Q: The target is 50S ribosomal protein L25, with this sequence: MKEVSIQATERIKKPGKFREKGFVPGVLYGDNIAATTSVKFEELALKKVLTDHGSNAKLWIEFNNNRKFGFIKAVQKDAITGRVIHIDVHLVSKEDDLRLEIPIVFKGEDDLKLRQLQLQVYKSEITVFGKMDLMVDAIYVDVSEKMLGDTITLNDLNFDKQLKVSEKEDEVYGIISNLRIQPTDTAAVDPI

The starting minibinder is: MSEEERYLVQISFKGEKFGFITPSPGDLFKQVKEYADENTREAFEEAMNSDEPFEITIRRLSR

Modelled complex:
């Protein structure tokens, strides 16, 4: 993966709506910055980052001729236009420990369905603690060969062992059960 | 933060198996309504209204 970066320019926070065309307002806060700082990002560059890496993107922030590492903490969008109107970026040191919830992505559910099985998802994220360099965007679990009655536990998750987990060893992320076809899934839901 | 107790409840009925997680195994019908998905709830109800044998297992998860 190539490292992701975006330019941030300091702005003076003013009363009222942000009105600079081609820019999206935001804030930087956290480690490696003395105080919460109002910034702006070029809208096209930010849109590309969000499209390519999602609303929780980890990236380098180019700010005051320095590079600061962080992740997008929050994205506010206009309900009508869908345009980004504000973002929060939490700055961290890549070598400092931090606590994140990482999503779990289950793969192989289609293979379960072929065997008349399904995955019941009970928890789709894991809390980890460790250096930002060791964090991943998601943890993938292949459930294609799981058997009826199996549970998906912490041992099924693959992550760097240097990350410490804030999870019970017998936490249940999913259950493999029988698939049932719902009667309302037929074309009767779409009467002509 | 106090640790809530968690129980894995599974039912085996007519060759099928379903399950859910609940904070308490008491009043199983209530727990199924509050915590189980639709298919699991249907399986419990079918088993309770059937003459066929079924098995329910309850396992307390680590605190």
């Amino acid at each position: 993966m190539k490292e992701v970066s975006i330019q941030a320019t300091e702005r003076i926070k003013k009363p009222g709506k942000f009105r600079e065309k081609g820019f999206v307002p935001g804030v930087l806060y956290g480690d490696n910055i003395a105080a919460t700082t109002s910034v702006k990002f070029e809208e096209l560059a930010l849109k590309k980052v969000l499209t390519d890496h999602g609303s929780n993107a980890k990236l380098w922030i180019e700010f005051n001729n320095n590079r600061k590492f962080g992740f997008i903490k929050a994205v506010q969008k206009d309900a009508i236009t869908g345009r980004v109107i504000h973002i929060d970026v939490h700055l961290v040191s890549k070598e400092d420990d931090l606590r994140l919830e990482i999503p779990i992505v289950f793969k192989g559910e289609d293979d379960l369905k072929l065997r008349q099985l399904q995955l019941q998802v009970y928890k789709s994220e894991i809390t980890v603690f460790g250096k930002m360099d060791l964090m991943v965007d998601a943890i993938y679990v292949d459930v294609s060969e799981k058997m009826l009655g199996d549970t998906i536990t912490l041992n099924d998750l693959n992550f760097d062992k240097q990350l410490k987990v804030s999870e019970k060893e017998d936490e249940v992320y999913g259950i493999i059960s029988n698939l049932r076809i719902q009667p309302t899934d037929t074309a009767a839901v779409d009467p002509i | 933060m106090s640790e809530e107790e968690r129980y894995l409840v599974q039912i085996s009925f007519k060759g099928e198996k379903f399950g859910f997680i609940t904070p308490s195994p008491g009043d199983l019908f209530k727990q199924v309504k509050e915590y189980a998905d639709e298919n699991t709830r249907e399986a419990f109800e079918e088993a309770m209204n059937s003459d066929e044998p079924f098995e329910i297992t309850i396992r307390r998860l680590s605190r």

A: However plausible they seem, all the structures and binding effects here are computed, not measured.

Q: Taking that binder as the template, would you rate Phe20Leu, Asp37Leu and Ala43Tyr together as positive, negative or null for affinity?

A: Negative, the prediction says. The mutations fall in the second strand, a loop and the second helix, respectively. Neither design has a reliable placement on the target, so contacts cannot explain the drop.

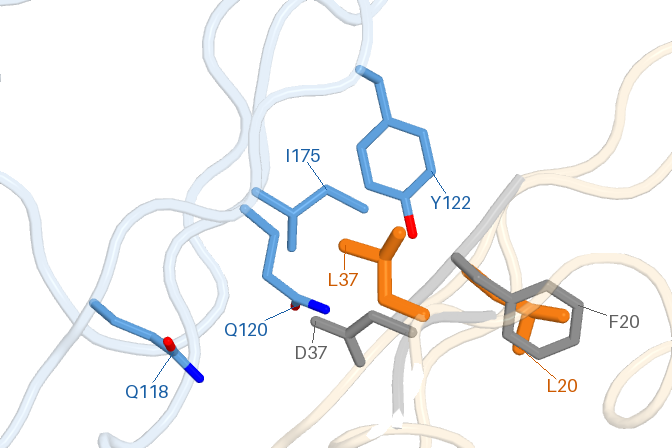
Asp37Leu and Phe20Leu, with old side chains in gray, new ones in orange, and target residues Gln118, Gln120, Tyr122 and Ile175 in blue. Only one of the repeated predictions is pictured each time, with dashes for its possible hydrogen bonds; the description keeps to bonds found in a majority of the models.

Q: With Asp37Leu, Glu42Gln and Leu61Met, does the binder become less sticky toward the target?

A: Yes, it is predicted to be less sticky. It loses negative charges from a loop and the second helix, and swaps a hydrophobic residue near its tail. Its position on the target remains uncertain, as does the cause. The template stays.

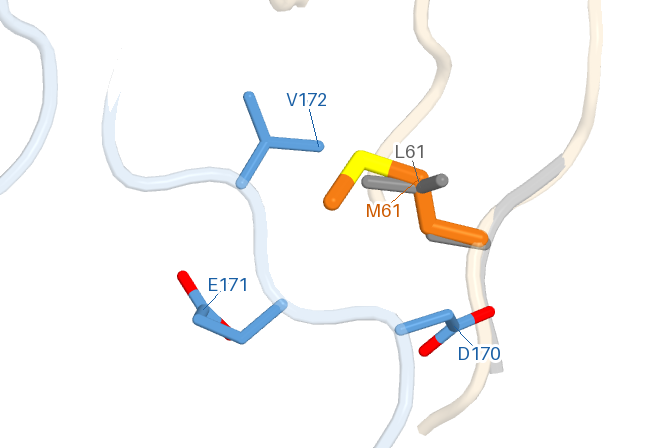
Leu61Met with target Asp170, Glu171 and Val172, the old binder overlaid on the new pose.

Q: Pick the right word for binding with Lys17Val, Phe20Leu and Ala43Leu: stronger or weaker?

A: Far stronger, as modelled, and the binder now settles into a defined position. On its second strand, Val17 rests against target Leu148 and forms backbone hydrogen bonds with target Asn178, while the backbone of Leu20 bonds to target Tyr122. Binder Leu43 just grazes target Arg180. Valine favors strands and probably suits a leucine neighbor better than charged lysine does, though the credit cannot be divided among the mutations. This mutant becomes the template.

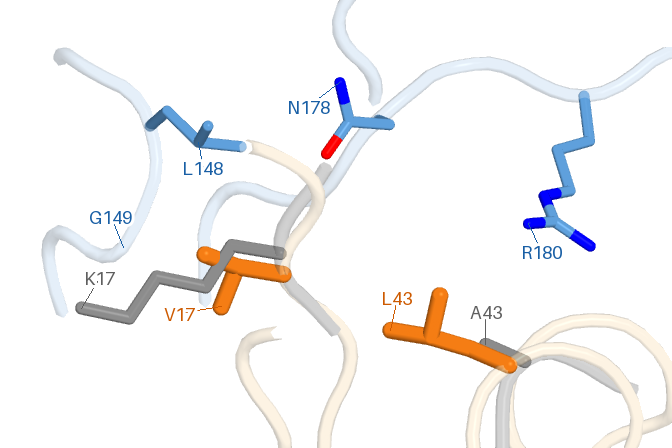
Lys17Val and Ala43Leu with target Leu148, Gly149, Asn178 and Arg180.

Q: Is binding enhanced by Arg6Gln, Glu16Lys and Arg59Ile?

A: No, predicted binding is greatly diminished, and the placement becomes uncertain again. In the template, binder Arg6 forms a salt bridge with target Glu171, despite the like charge of target Lys168 nearby. Binder Glu16 bridges to target Arg180, while binder Arg59 makes only glancing contact. Removing both bridges and putting a positive lysine near that target arginine is a likely cause.

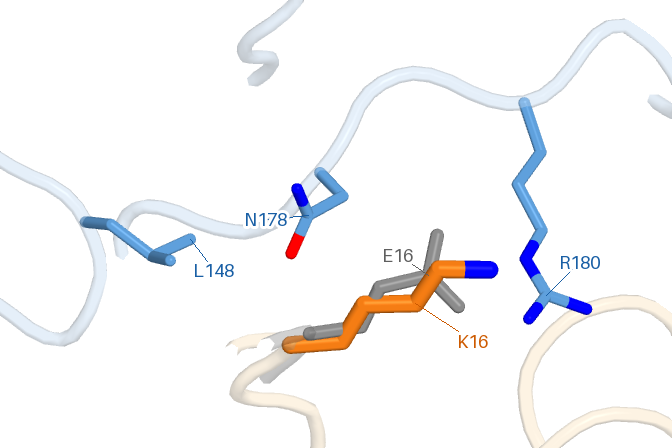
Glu16Lys with target Leu148, Asn178 and Arg180, the mutant overlaid on the template's pose.

Q: True or false: Gly26Ser with Ala36Gly makes a weaker binder.

A: False, it is computed to be stronger. Both positions lie in loops, with no lasting target contact before or after. An effect on loop shape is possible, but the contacts offer no explanation. Both mutations join the template.

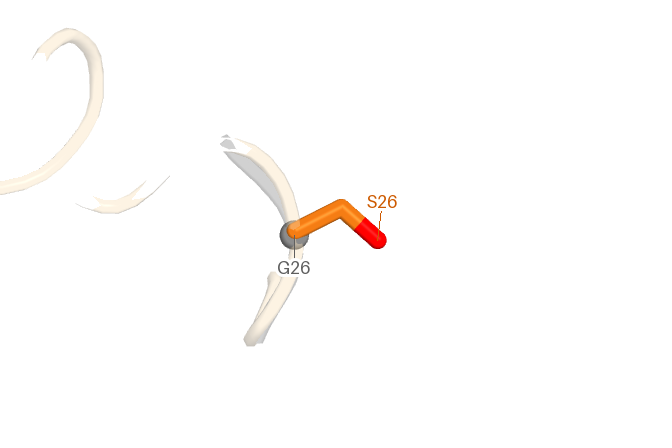
Gly26Ser, with no target residue near enough to be drawn.

Q: How do Gly15Ser, Phe18Ile and Asn39Arg rate for affinity: positive, negative or null?

A: Strongly negative in the prediction, with no dependable placement left. The template's Phe18 lies against target Ser177, Asn178 and Arg180, and its Asn39 also meets that arginine. Isoleucine may fail to replace the broad ring, and a new arginine could repel the target's. Binder Gly15 hardly reaches the target, though its loop may need glycine's flexibility.

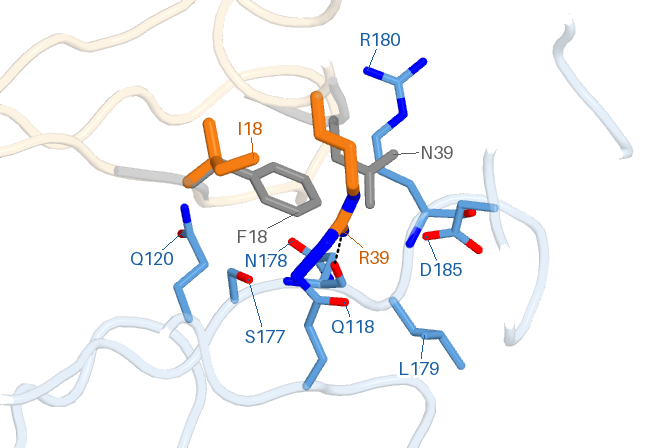
Phe18Ile and Asn39Arg with target residues including Gln120, Ser177, Asn178 and Arg180.

Q: Do Leu8Phe, Val17Ala and Arg63Met leave the binder less sticky?

A: Yes, less sticky, as modelled. On the binder's first strand, Phe8 extends beyond target Val172 to target Tyr122, Thr151 and Ile175, and binder Met63 keeps the backbone bond to target Lys168. However, binder Ala17 loses the backbone-to-backbone bond with target Asn178, and binder Leu61 comes off target Val172. Those losses may outweigh the ring's wider reach.

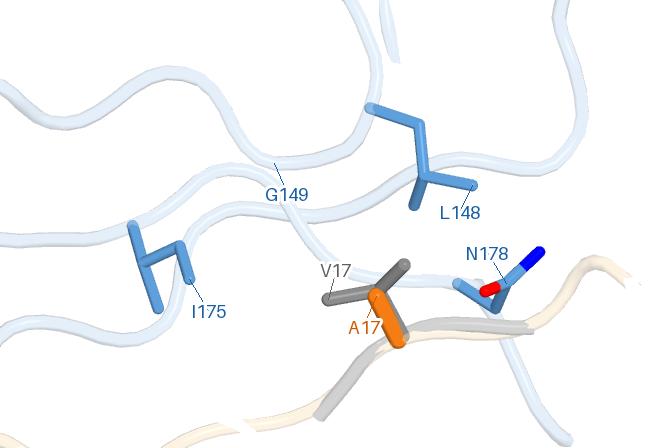
Val17Ala with target Leu148, Gly149, Ile175 and Asn178.

Q: Does Gln10Glu with Leu43Phe enhance binding?

A: No, it is expected to diminish it. Binder position 10 still leans on target Ile175, and position 43 still skims target Arg180. Binder Asn39 gains contact with target Gln182, but binder Glu42 loses its salt bridge to target Arg180. Perhaps the neighboring phenylalanine disturbs that pairing, or the new negative charge is unwelcome.

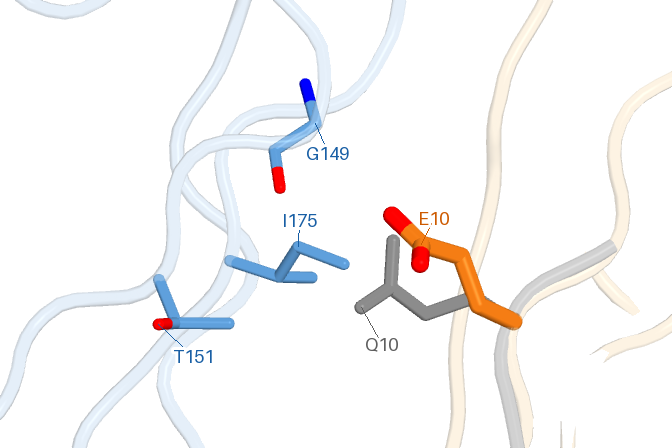
Gln10Glu with target Gly149, Thr151 and Ile175.

Q: Stronger or weaker: which fits Phe18Leu with Leu43Ser?

A: Much weaker, by prediction, and the binder has no clear position. Once more its ring against target Ser177, Asn178 and Arg180 is gone, suggesting that an aliphatic side chain is a poor substitute. Binder Leu43 has little target contact to lose, but serine could destabilize its helix.

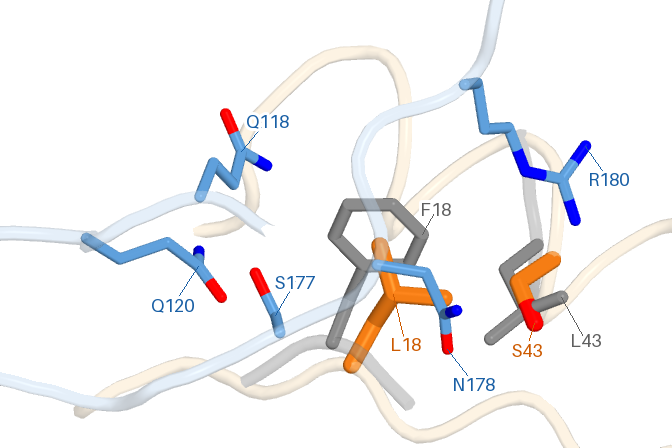
Phe18Leu and Leu43Ser with target Gln118, Gln120, Ser177, Asn178 and Arg180.

Q: Is binding enhanced by Met1Glu and Arg60Ile?

A: No, computed binding is sharply diminished. Binder position 1 has no persistent contact either way, and position 60, on the third strand, only brushes target Asp170. Binder Gln10 even gains a hydrogen bond to target Gly149. The contacts do not account for the fall, although losing a positive charge near an aspartate might contribute.

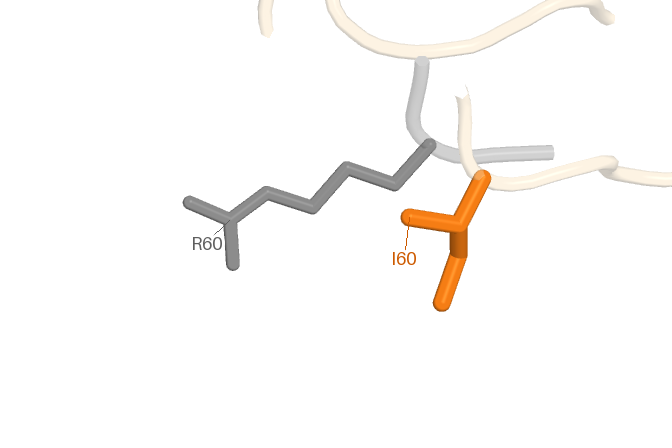
Arg60Ile, with no target residue close enough to appear.

Q: True or false: Val17Leu, Glu42Asp and Arg59Glu weaken binding.

A: True, it is predicted to be far weaker, with no trustworthy placement. Aspartate may be too short to preserve binder Glu42's bridge to target Arg180. Binder position 59 also turns negative where it lightly touched target Asp170, inviting repulsion. The part played by Val17Leu cannot be separated out.

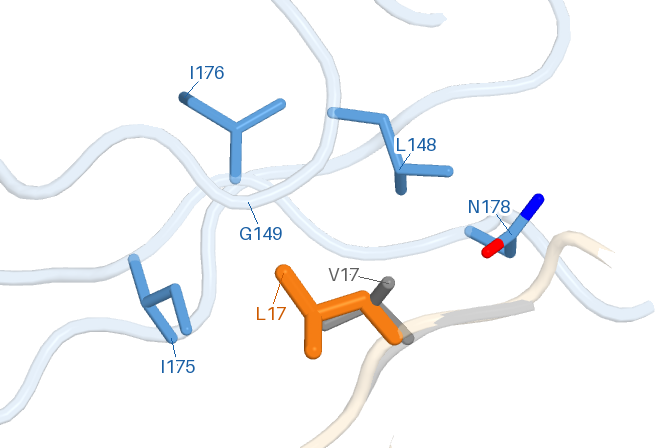
Val17Leu with target Leu148, Gly149, Ile175 and Asn178, the mutant superimposed on the template's pose.

Q: Rate Gln10His with Glu38Asp as positive, negative or null for affinity.

A: Heavily negative, according to the prediction. Binder His10 sits against target Ile175 as glutamine did, and the shorter Asp38, in the binder's second helix, gives up a faint contact with target Gln182. Such small changes leave the large drop unexplained.

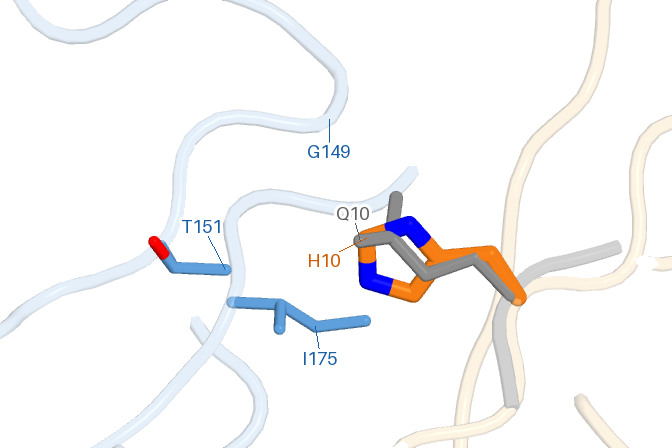
Gln10His with target Gly149, Thr151 and Ile175.

Q: With Glu16Ala and Val17Leu, does the binder become less sticky?

A: Yes, it is expected to. Binder Leu17 keeps the backbone bonds to target Asn178 and also reaches target Gly149. Binder Leu8 takes over from Gln10 against target Ile175, and binder Ile21 picks up target Val172. But binder Ala16 scarcely meets target Asn178 and cannot bridge to target Arg180, which seems the likeliest cost.

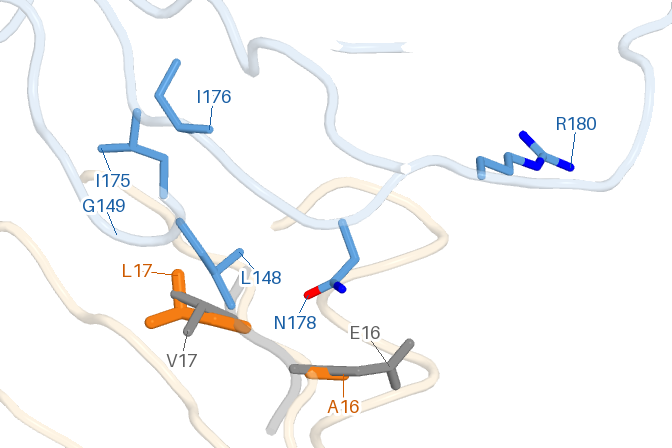
Val17Leu and Glu16Ala with target residues including Leu148, Gly149, Asn178 and Arg180.

Q: Pick the word for binding with Gln10Lys and Ile21Met: stronger or weaker?

A: Stronger, as computed. Binder Lys10 keeps the contact with target Ile175 and adds a hydrogen bond to the backbone of target Gly149. Lysine plausibly fits because its long carbon chain can cover isoleucine while its amine reaches a carbonyl. Binder Met21 rests on target Tyr122 as isoleucine did, and binder Arg63 loses its backbone bond to target Lys168. Either mutation could supply the gain, and both enter the template.

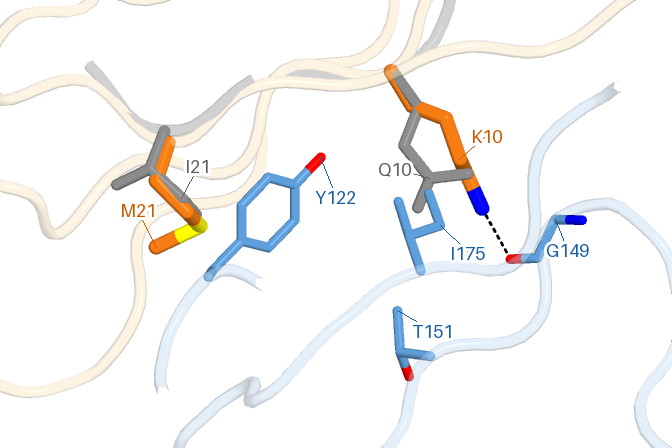
Gln10Lys and Ile21Met with target Tyr122, Gly149, Thr151 and Ile175.

Q: Is binding enhanced by Leu20Phe, Met21Ile and Leu43Phe?

A: No, modelled binding is much diminished. Binder Phe20 retains the backbone bond to target Tyr122, binder Ile21 adds contact with target Val172, and binder Arg63 regains its bond. Binder Phe43 presses on target Arg180, which loses its bridge to binder Glu42. That bridge disappears in both Leu43Phe mutants, making the ring a suspect, though neither isolates it.

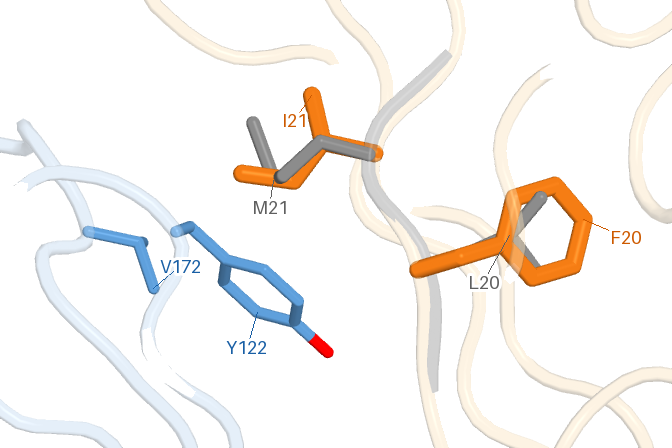
Met21Ile and Leu20Phe with target Tyr122 and Val172.

Q: True or false: Val17Ile with Glu38Asp makes a weaker binder.

A: False; predicted binding barely shifts, and the template stays. Binder Ile17, branched like valine, preserves its contacts and adds target Gly149. Binder Asp38 again loses touch with target Gln182. Unless the effects cancel, both are tolerated, which points toward histidine as the trouble in the Gln10His mutant.

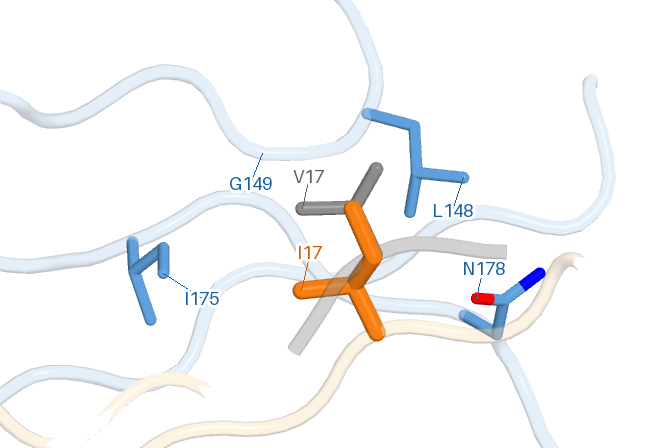
Val17Ile with target Leu148, Gly149, Ile175 and Asn178.

Q: Are Leu20Phe, Met21Gln and Glu38Lys positive, negative or null for affinity?

A: Very negative, the prediction says. Binder positions 20 and 21 still engage target Tyr122, now joined by binder Leu8. Binder Lys38 grazes target Ala188 instead of Gln182, and binder Arg63 recovers its bond. These contacts give no clear cause. Polar glutamine may suit the tyrosine ring less than methionine does, and both mutants restoring Phe20 fare badly.

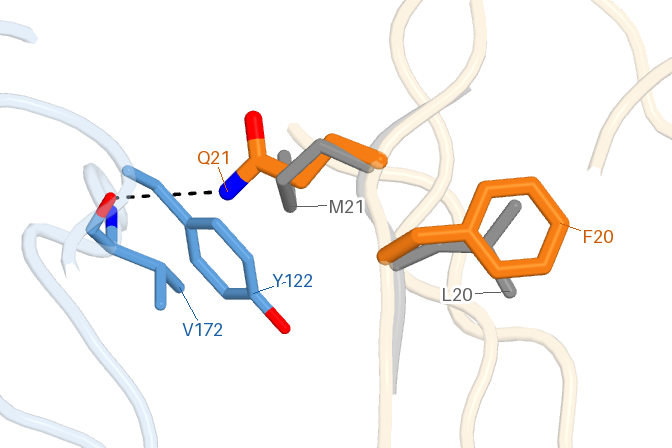
Met21Gln and Leu20Phe with target Tyr122 and Val172.

Q: Which design comes out best overall?

A: The template carrying Gln10Lys, Lys17Val, Phe20Leu, Ile21Met, Gly26Ser, Ala36Gly and Ala43Leu. It has a confidently modelled interface and is predicted to bind far better than the start. Its sequence is: MSEEERYLVKISFKGEVFGLMTPSPSDLFKQVKEYGDENTRELFEEAMNSDEPFEITIRRLSR

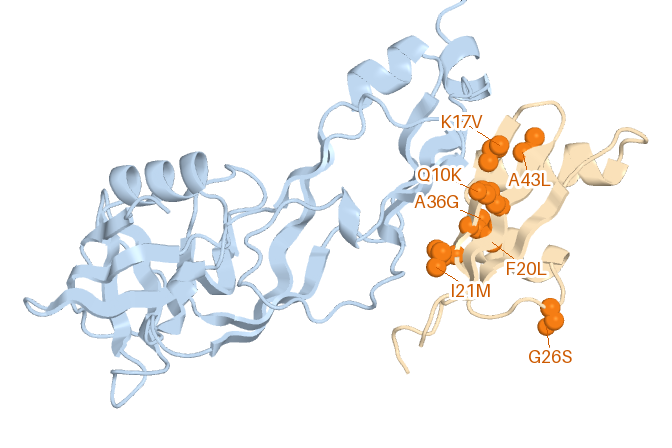
The whole final complex, with the target pale blue, the binder pale orange, and side chains that differ from the start as orange spheres.

Q: What does this target want from a binder?

A: The predictions favor an interface built on the binder's second strand, whose backbone bonds to target Asn178, Gln120 and Tyr122. Along that strand they favor Glu16 for target Arg180, valine or isoleucine at 17 against target Leu148, aromatic Phe18, leucine at 20, and a hydrophobic residue such as methionine at 21 against target Tyr122. On the first strand, Lys10 spans target Ile175 and Gly149.

They also favor surrounding target Arg180 with acids, with binder Glu42 and Glu46 joining Glu16. Binder Asp37 and Thr40 hydrogen-bond to target Gln120, and binder Asn39 to target Gln182. Binder Arg6 pairs with target Glu171, while binder Leu61 and Ser62 meet the target around Asp170.

Since the mutations come in groups, the cautions are inferences. The predictions disfavor removing or shortening the acids around target Arg180, or adding positive charge there. In the binder, they also argue against losing the ring at 18 or the arginines at 6, 59 and 60, and against alanine at 17, histidine at 10, and phenylalanine at 20 or 43.